Scientist: The target is a cupin domain-containing protein from Myxococcales, with this sequence: MMTGLSFTIATELAAISDPRQARMLGDYAAHGGAMLGVIRIGVEGTNGFWERHDGGDELLVVVSGRMTMTLRPESGPDLPHDLGPGDALLIPRGVAHTARLHTPEVRLLFVTPREGNAAWTDHPEGKRRH

The starting design is an 85-residue minibinder: MKRVRGYSPELGMEIIVDEKEEHVEFNNVPPWITGAELRYIGRGMLEYLVENGIIKSLPKLFRKSKLKVDPEEVASKYDLEVEDI

This is the structural model for those sequences.
């Protein structure tokens, strides 16, 4: 998977035509396990930071607030995902990503790999790191 | 201008500072640490490095923060180990 996957949970549920079958939305894998939690993120803790999870995929579910999560694959363009309450995003292993909040706070449920997580600051002159 | 590695055994986390590029990288970040806490820890570690003459100045992202940090407290709490690289 070269890009992240975002979806609105209620929309995906409404698309189920055969109630005896699950609607599959993607694959999740993490080396060494993953952690499940909830977090409140604010502008001060987000601006200027990029993250990457080399240990596996990350699932985010927006509980409240709104943000754009931009994914930056090793090649190709940045991929913005606009997320609001009830939206989810699957961030593939190794894909750099950064959030821009549209509300003062965003509350998330997350499933994040236990190990291999990195964060870094943007370069002041626009240089990028992956 | 130099690259410096800080390491916290308490967190299992590495911080790499590149003065030339004004770049800060955190490796093996515990997933439960918020971005605000990471910025607090990073600011404290960076200020400790500046106060001890290991780097000349804070990288740009950290110079604009109004966050009040005690660098000796951060370095002690997280058992910061430092080396040039």
């Amino acid at each position: 998977m070269m890009t992240g996957l975002s979806f609105t949970i209620a929309t995906e549920l409404a698309a189920i035509s055969d109630p005896r079958q699950a609607r599959m939305l993607g694959d999740y894998a993490a080396h060494g396990g993953a952690m499940l939690g909830v977090i409140r993120i604010g502008v001060e803790g987000t601006n200027g930071f990029w993250e990457r999870h080399d240990g596996g995929d990350e699932l985010l579910v927006v509980v409240s607030g709104r943000m754009t999560m931009t994914l930056r694959p090793e090649s190709g363009p940045d991929l913005p995902h606009d997320l609001g309450p009830g939206d989810a995003l699957l961030i593939p292993r190794g894909v750099a990503h950064t959030a821009r909040l549209h509300t003062p706070e965003v509350r998330l449920l997350f499933v994040t790999p236990r190990e291999g997580n990195a964060a870094w600051t943007d370069h002041p002159e626009g240089k990028r790191r992956h | 201008m130099k690259r410096v590695r800080g390491y916290s055994p308490e967190l299992g986390m590495e911080i790499i500072v590149d003065e030339k590029e004004e770049h800060v990288e955190f490796n093996n970040v515990p997933p439960w640490i918020t971005g605000a806490e990471l910025r607090y820890i990073g600011r404290g570690m960076l200020e400790y490095l500046v106060e001890n003459g290991i780097i000349k100045s804070l990288p740009k992202l950290f110079r604009k923060s109004k966050l009040k940090v005690d660098p000796e407290e951060v370095a002690s709490k997280y058992d910061l180990e430092v080396e040039d690289i």

How does it sit on the target?

Colleague: Structures and mutation effects alike come from computed predictions, not measurements. The binder's third strand pairs with a target strand, with backbone hydrogen bonds from Val24 to target Thr121, Phe26 to target Ala119, and the loop residues Asn28 and Val29 to target Asn117. Binder Phe26, Leu38 and Leu61 gather around target Phe49, while binder Pro31 and Trp32 rest on target Met35.

Scientist: What does V24E do in the first round?

Colleague: It scores far below the start. Val24 hydrogen-bonds to target Thr121 through its backbone, and with glutamate the binder cannot be placed reliably. Valine's branched side chain favors a strand, so a flexible, charged replacement may undermine the pairing.

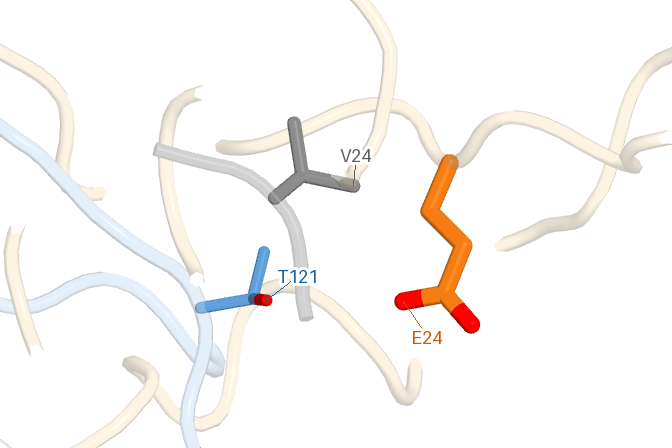
V24E near target Thr121, overlaid on the earlier pose, with the old side chain gray, the new one orange and the target blue. In every panel, a dashed line is a polar contact in that particular model; some don't hold up in repeat predictions, and the text doesn't count them.

Scientist: And H23D with F62M?

Colleague: The pair ranks lower than the start. Binder His23 lies against target Trp120 and Arg129 and bonds to the backbone of target Thr121, a residue that binder Phe62 also touches. The new pose is uncertain, and losing either ring could be responsible.

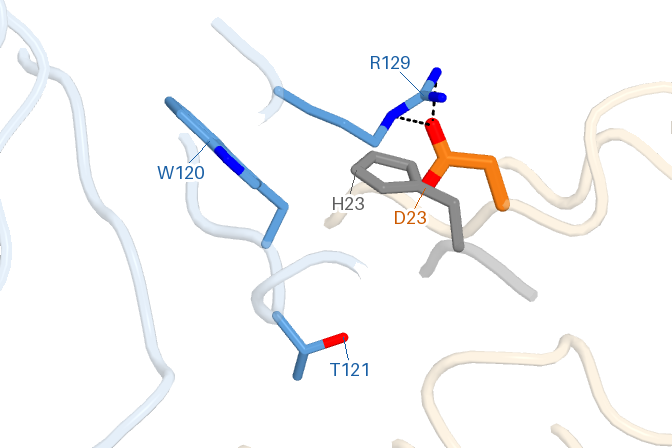
H23D with target Trp120, Thr121 and Arg129.

Scientist: What about A36T and L38F in the first helix?

Colleague: Predicted binding is reduced. Ala36 only grazes target Gly45, whereas Leu38 sits against target Phe49. A rigid ring might crowd that spot, but no dependable pose emerges, and the threonine could contribute.

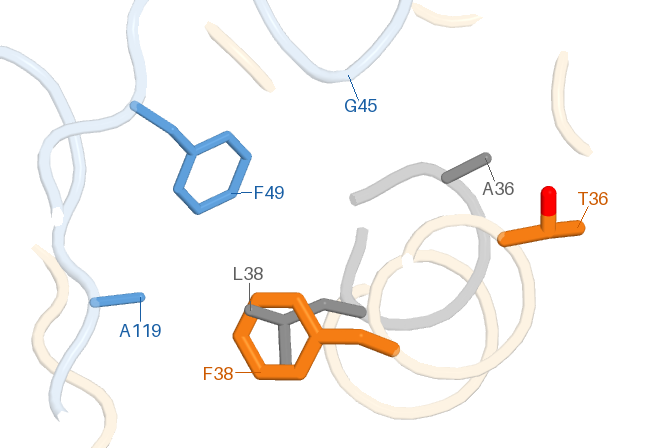
L38F and A36T with target Gly45, Phe49 and Ala119.

Scientist: How do T34V and L38I fare?

Colleague: They score about level with the start, which remains the current lead. Packing thins between binder residue 34 and target Ile39, and between binder residue 38 and target Phe49. Binder Phe62 now reaches that same ring, perhaps compensating.

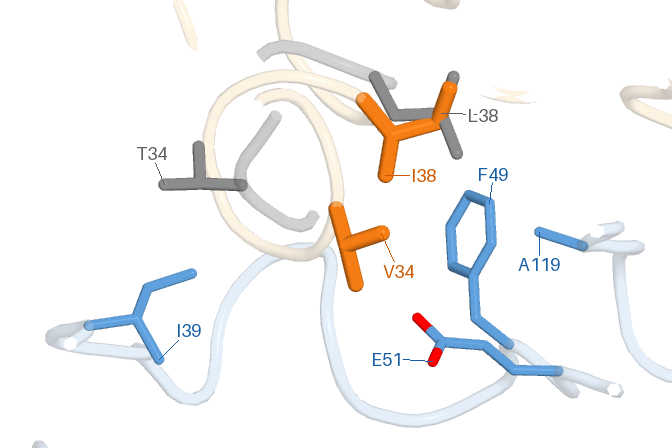
T34V and L38I with target Ile39, Phe49, Glu51 and Ala119.

Scientist: What happens with E22R, F26L, N28G and F62S?

Colleague: The modelled interface deteriorates sharply. The original residues meet target Pro124, Phe49, Asn117 and Thr121, respectively, and the variant has no reliable placement. Removing aromatic rings while loosening a loop with glycine is plausibly costly, but the effects cannot be separated.

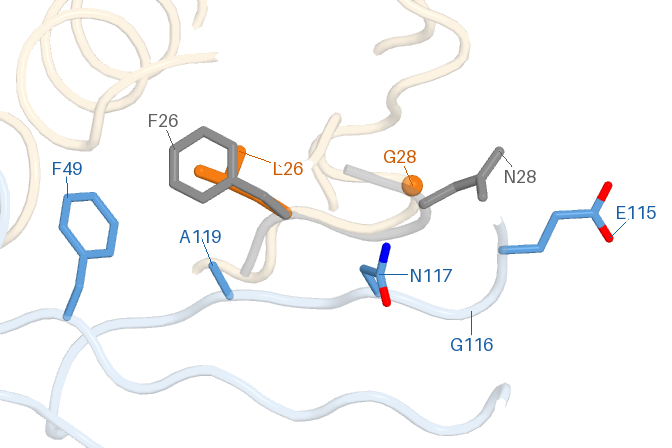
F26L and N28G with target Phe49, Asn117 and Ala119.

Scientist: And V24T alone?

Colleague: It scores below the start. The bonds to target Thr121 survive, though neighboring Glu25 loses its salt bridge to target Arg129. Threonine is branched like valine but polar, and it costs less than glutamate, suggesting that both shape and nonpolar character matter.

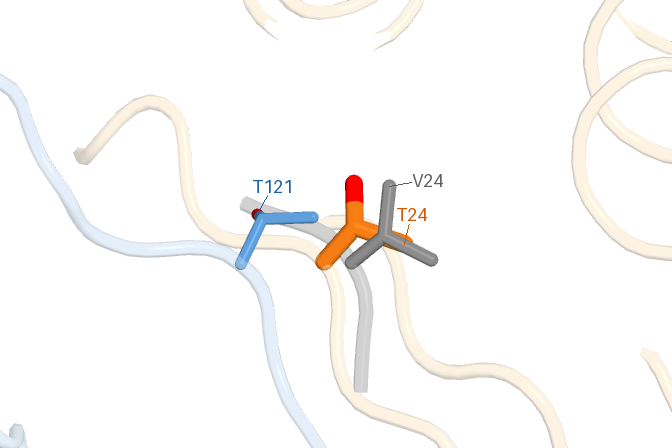
V24T beside target Thr121.

Scientist: What comes of F26Q, N27G, K60M and L61Y?

Colleague: That combination ranks far lower. In the start, binder Phe26 and Leu61 flank target Phe49, while binder Asn27 and Lys60 make only glancing contacts. Disturbed packing around that target ring is a possible cause, with no trustworthy pose to confirm it.

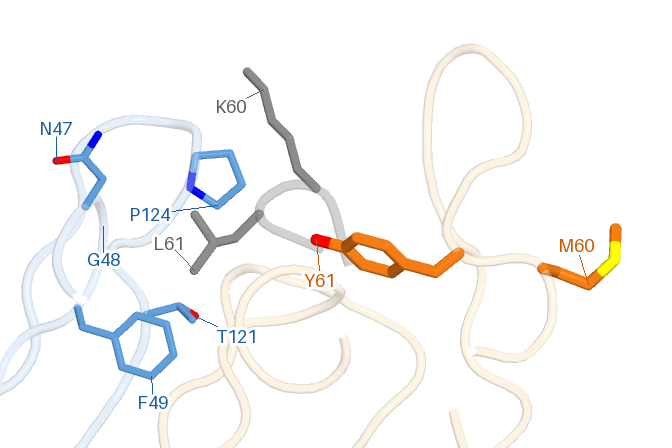
L61Y and K60M overlaid on the earlier pose, near target Gly48, Phe49, Thr121 and Pro124.

Scientist: How about F26D with L38M?

Colleague: Predicted binding is greatly reduced. Both original side chains touch target Phe49, and the variant's placement is unresolved. Aspartate would bring a charge into a nonpolar cluster, although methionine may share the blame.

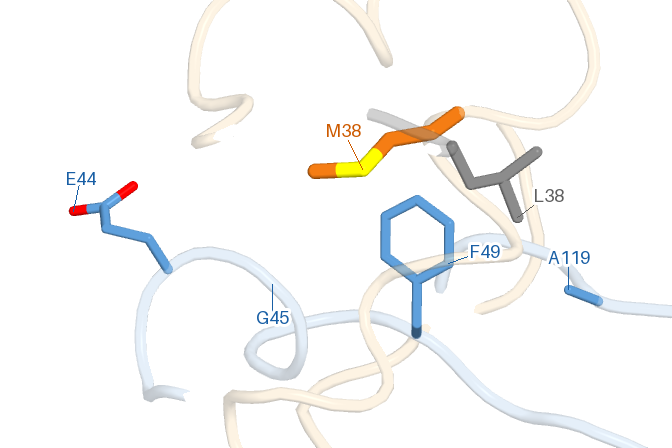
L38M overlaid on the earlier pose, near target Glu44, Gly45, Phe49 and Ala119.

Scientist: What does F26Q do by itself?

Colleague: It scores far below the start, with no convincing pose. Glutamine could in principle keep the backbone bond to target Ala119, so the likely loss is the ring's packing against target Phe49. This mutation alone could account for the drop in the earlier combination containing it.

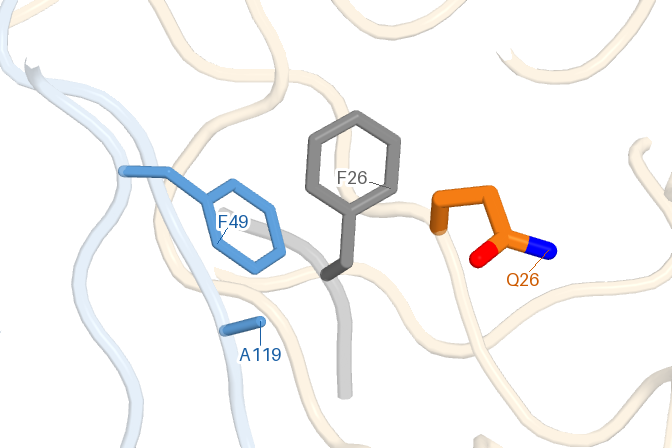
F26Q with target Phe49 and Ala119.

Scientist: And E22L?

Colleague: It ranks higher than the start and becomes the current lead. Glu22 rests on target Pro124, whereas leucine merely brushes target Thr121, and binder Glu25 loses its salt bridge to target Arg129. These contacts do not explain the gain.

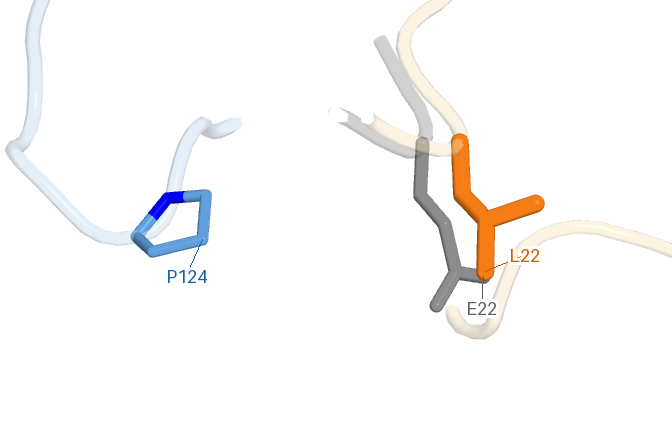
E22L beside target Pro124.

Scientist: What do E25A and P31I do to that lead?

Colleague: The modelled interface deteriorates severely. In the lead, binder Glu25 touches target Trp120 and His130 and pairs with target Arg128, while binder Pro31 nestles against target Met35, Thr112 and Arg114. The variant cannot be positioned with confidence. Losing the charge pair, the proline's rigidity or both could matter.

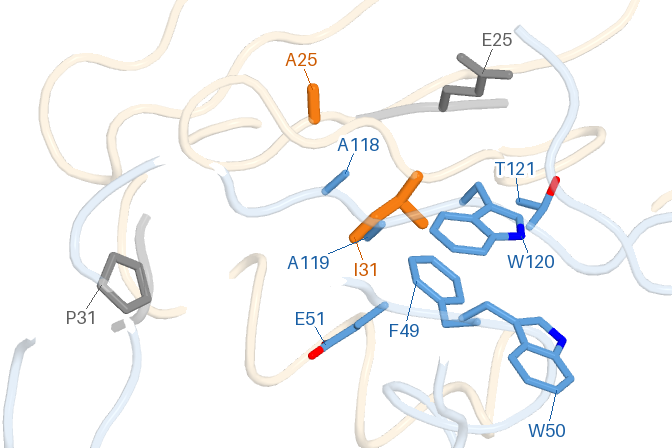
P31I and E25A overlaid on the earlier pose, with target Phe49 to Glu51 and Ala118 to Thr121.

Scientist: What about F26I, V29I, G35L and K66E?

Colleague: They score below the current lead. Ile26 keeps the backbone bond to target Ala119 but loses the packing on target Phe49, which binder Leu35 now reaches, perhaps as a partial substitute. Ile29 retains only part of the hydrogen bonding to target Asn117, and binder residue 66 stays off the interface.

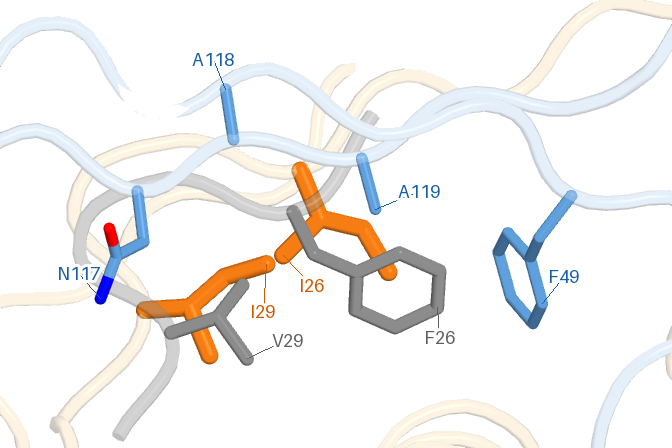
V29I and F26I with target Phe49, Asn117, Ala118 and Ala119.

Scientist: How does the round with H23T, E37R, L61Y and S76A go?

Colleague: Predicted binding is essentially unchanged, so the lead stays. Thr23 gives up histidine's packing on target Trp120 and His123. Tyr61 keeps leucine's contacts with target Gly48 and Thr121, but not Phe49. The other mutated positions make no lasting contact.

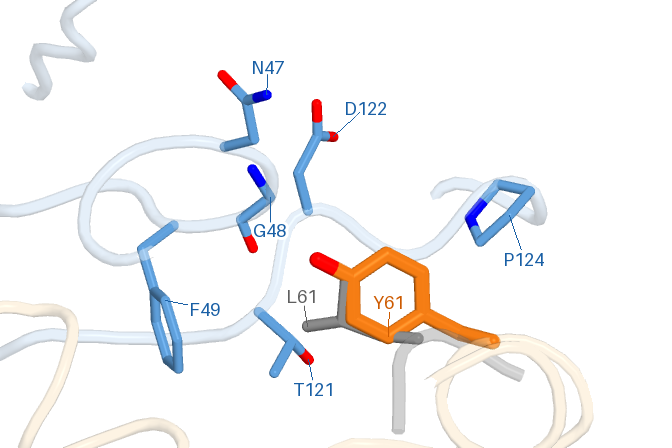
L61Y, with the old binder overlaid on the new pose, near target Gly48, Phe49 and Thr121.

Scientist: And H23T, I33V, L46S and L61Y?

Colleague: The modelled interface improves, making this the current lead. Here Tyr61 keeps leucine's contacts, including target Phe49, and also lies against target Gly45 and hydrogen-bonds to its backbone. Tyrosine's ring and hydroxyl suit such a junction of nonpolar surface and loop backbone. Thr23 touches target His123. Since both mutations also appear in the previous round, the difference may lie in their companions, although neither Val33 nor Ser46 of the binder steadily touches the target.

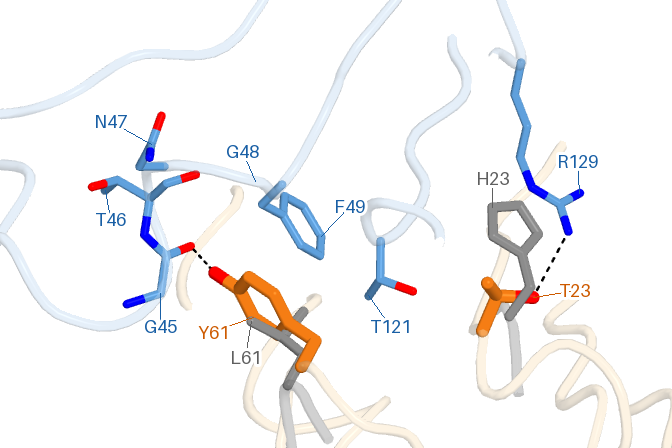
L61Y and H23T with target Gly45 to Phe49, Thr121 and Arg129.

Scientist: What follows from L22E with R43K?

Colleague: Predicted binding is improved, and both are carried forward. The restored Glu22 sits on target Pro124, as leucine does in the preceding lead, and binder residue 43 remains out of contact. Binder Arg39 gains a hydrogen bond to target Thr46, which may help. Leucine ranks higher in the earlier background, so there is no consistent preference at binder position 22.

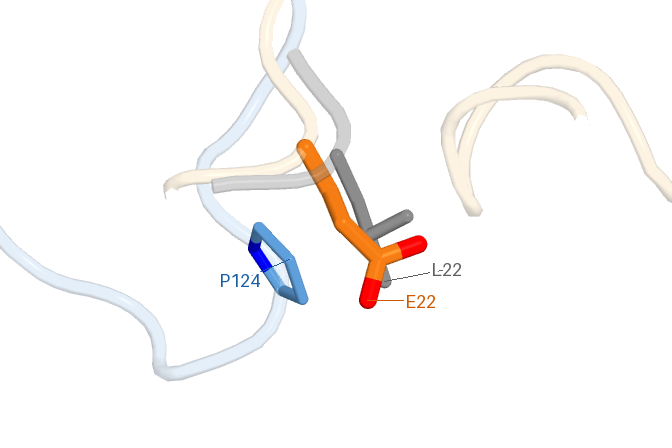
L22E beside target Pro124.

Scientist: How does S65R compare?

Colleague: It ranks lower than the current lead. Serine skims target Glu44, and arginine only skims target Glu44 and Asn47, forming no salt bridge despite its charge. Binder Arg39 loses its bond to target Thr46, a possible indirect cost.

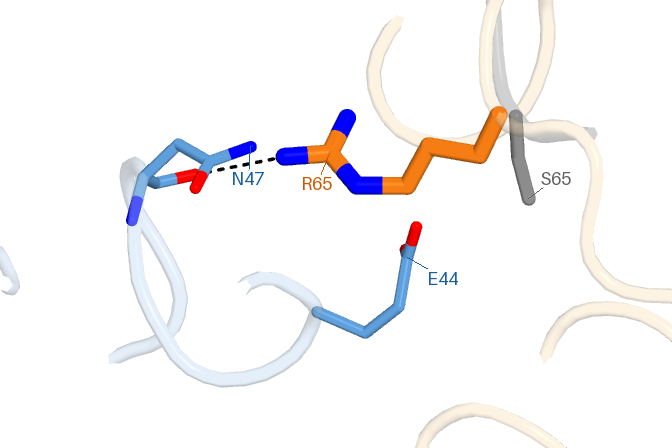
S65R with target Glu44 and Asn47.

Scientist: And E47I with S65D?

Colleague: The pair scores below the lead. Neither new side chain holds a target contact. Binder Arg39 gains a salt bridge to target Glu44 but leaves target Thr46 and Phe49, while binder Tyr61 shifts its hydrogen bond from target Gly45 to Asn47. That rearranged hold on the loop may be less favorable.

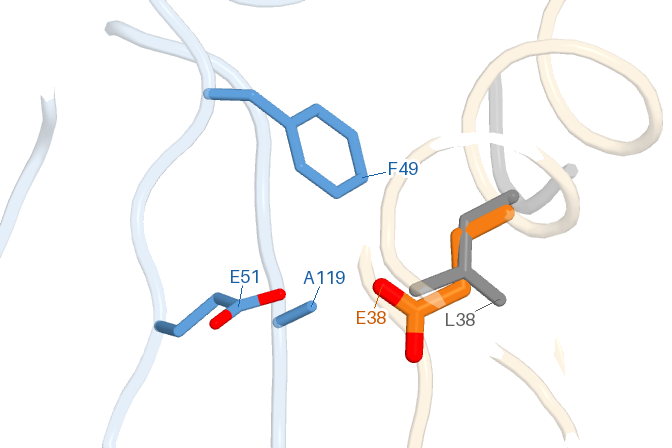
S65D near target Glu44.

Scientist: What do L38E and F62M do?

Colleague: They rank far lower. Glu38 still lies against target Phe49, but brings its negative charge close to target Glu51, so repulsion is a likely cause. Met62 also has less contact with target Thr121 than phenylalanine does, and binder Tyr61 lets go of target Gly45.

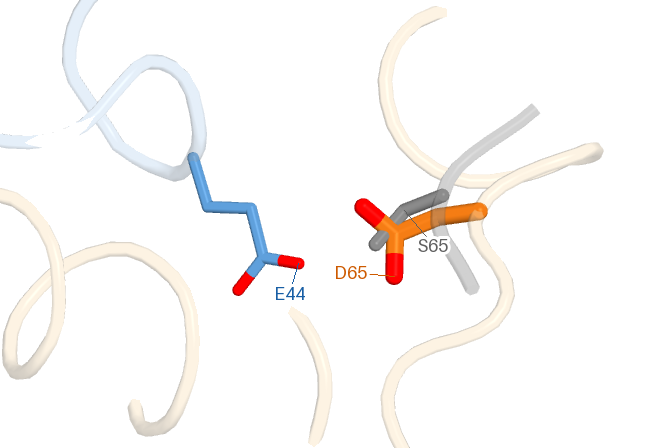
L38E with target Phe49, Glu51 and Ala119.

Scientist: What about N28Q, P31Y, W32G and Y61V?

Colleague: Predicted binding is sharply reduced. Gln28 and Tyr31 keep their predecessors' contacts, but Gly32 hardly reaches target Met35, and Val61 retains only target Thr121, losing Gly45 and Phe49. Binder Leu38 also comes off target Phe49. The shortened side chains are the likeliest causes, though neither is tested alone.

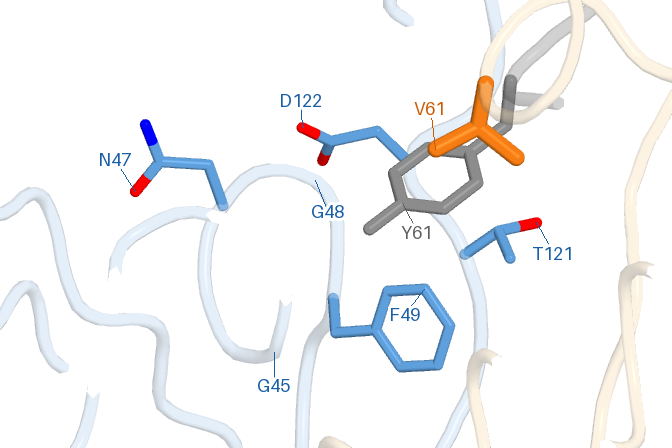
Y61V with target Gly45, Phe49 and Thr121.

Scientist: Which design is best overall?

Colleague: The lead from the L22E and R43K round, which scores far above the start and has a confidently modelled interface. It carries H23T, I33V, R43K, L46S and L61Y, with Glu22 restored: MKRVRGYSPELGMEIIVDEKEETVEFNNVPPWVTGAELRYIGKGMSEYLVENGIIKSLPKYFRKSKLKVDPEEVASKYDLEVEDI

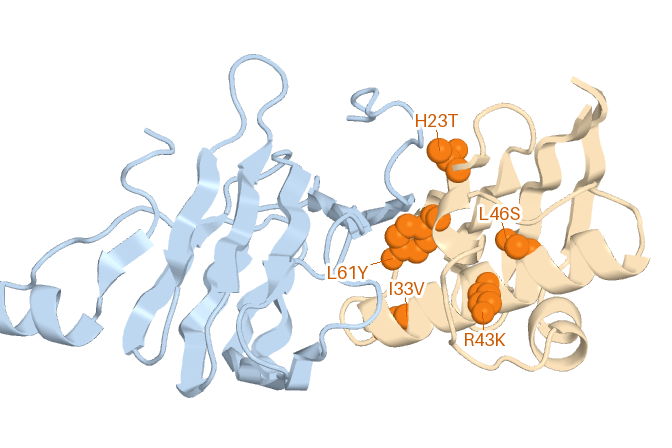
The final complex, with the target pale blue, the binder pale orange and side chains differing from the start as orange spheres.

Scientist: So what does this target want from a binder?

Colleague: The predictions favor backbone pairing along target Asn117 to Thr121, beside a nonpolar cluster around target Phe49. The clearest evidence is for binder Val24, branched and nonpolar, and Phe26, whose ring meets Phe49. Every variant replacing either ranks lower.

With less certainty, because the mutations come in groups, they favor an aliphatic residue such as leucine at binder position 38, and keeping binder Pro31 and Trp32 against target Met35 and binder Phe62 against target Thr121. In the best design, binder Tyr61 and Arg39 hydrogen-bond to the target loop from Glu44 to Thr46, though tyrosine's fit depends on the surrounding sequence.

They disfavor polar replacements at binder positions 24 and 26, a negative charge near target Glu51, and trimming the interface's aromatic side chains to small ones. Both variants with a charge at binder position 65 also score lower, so a charged target residue nearby is no promise of a useful salt bridge.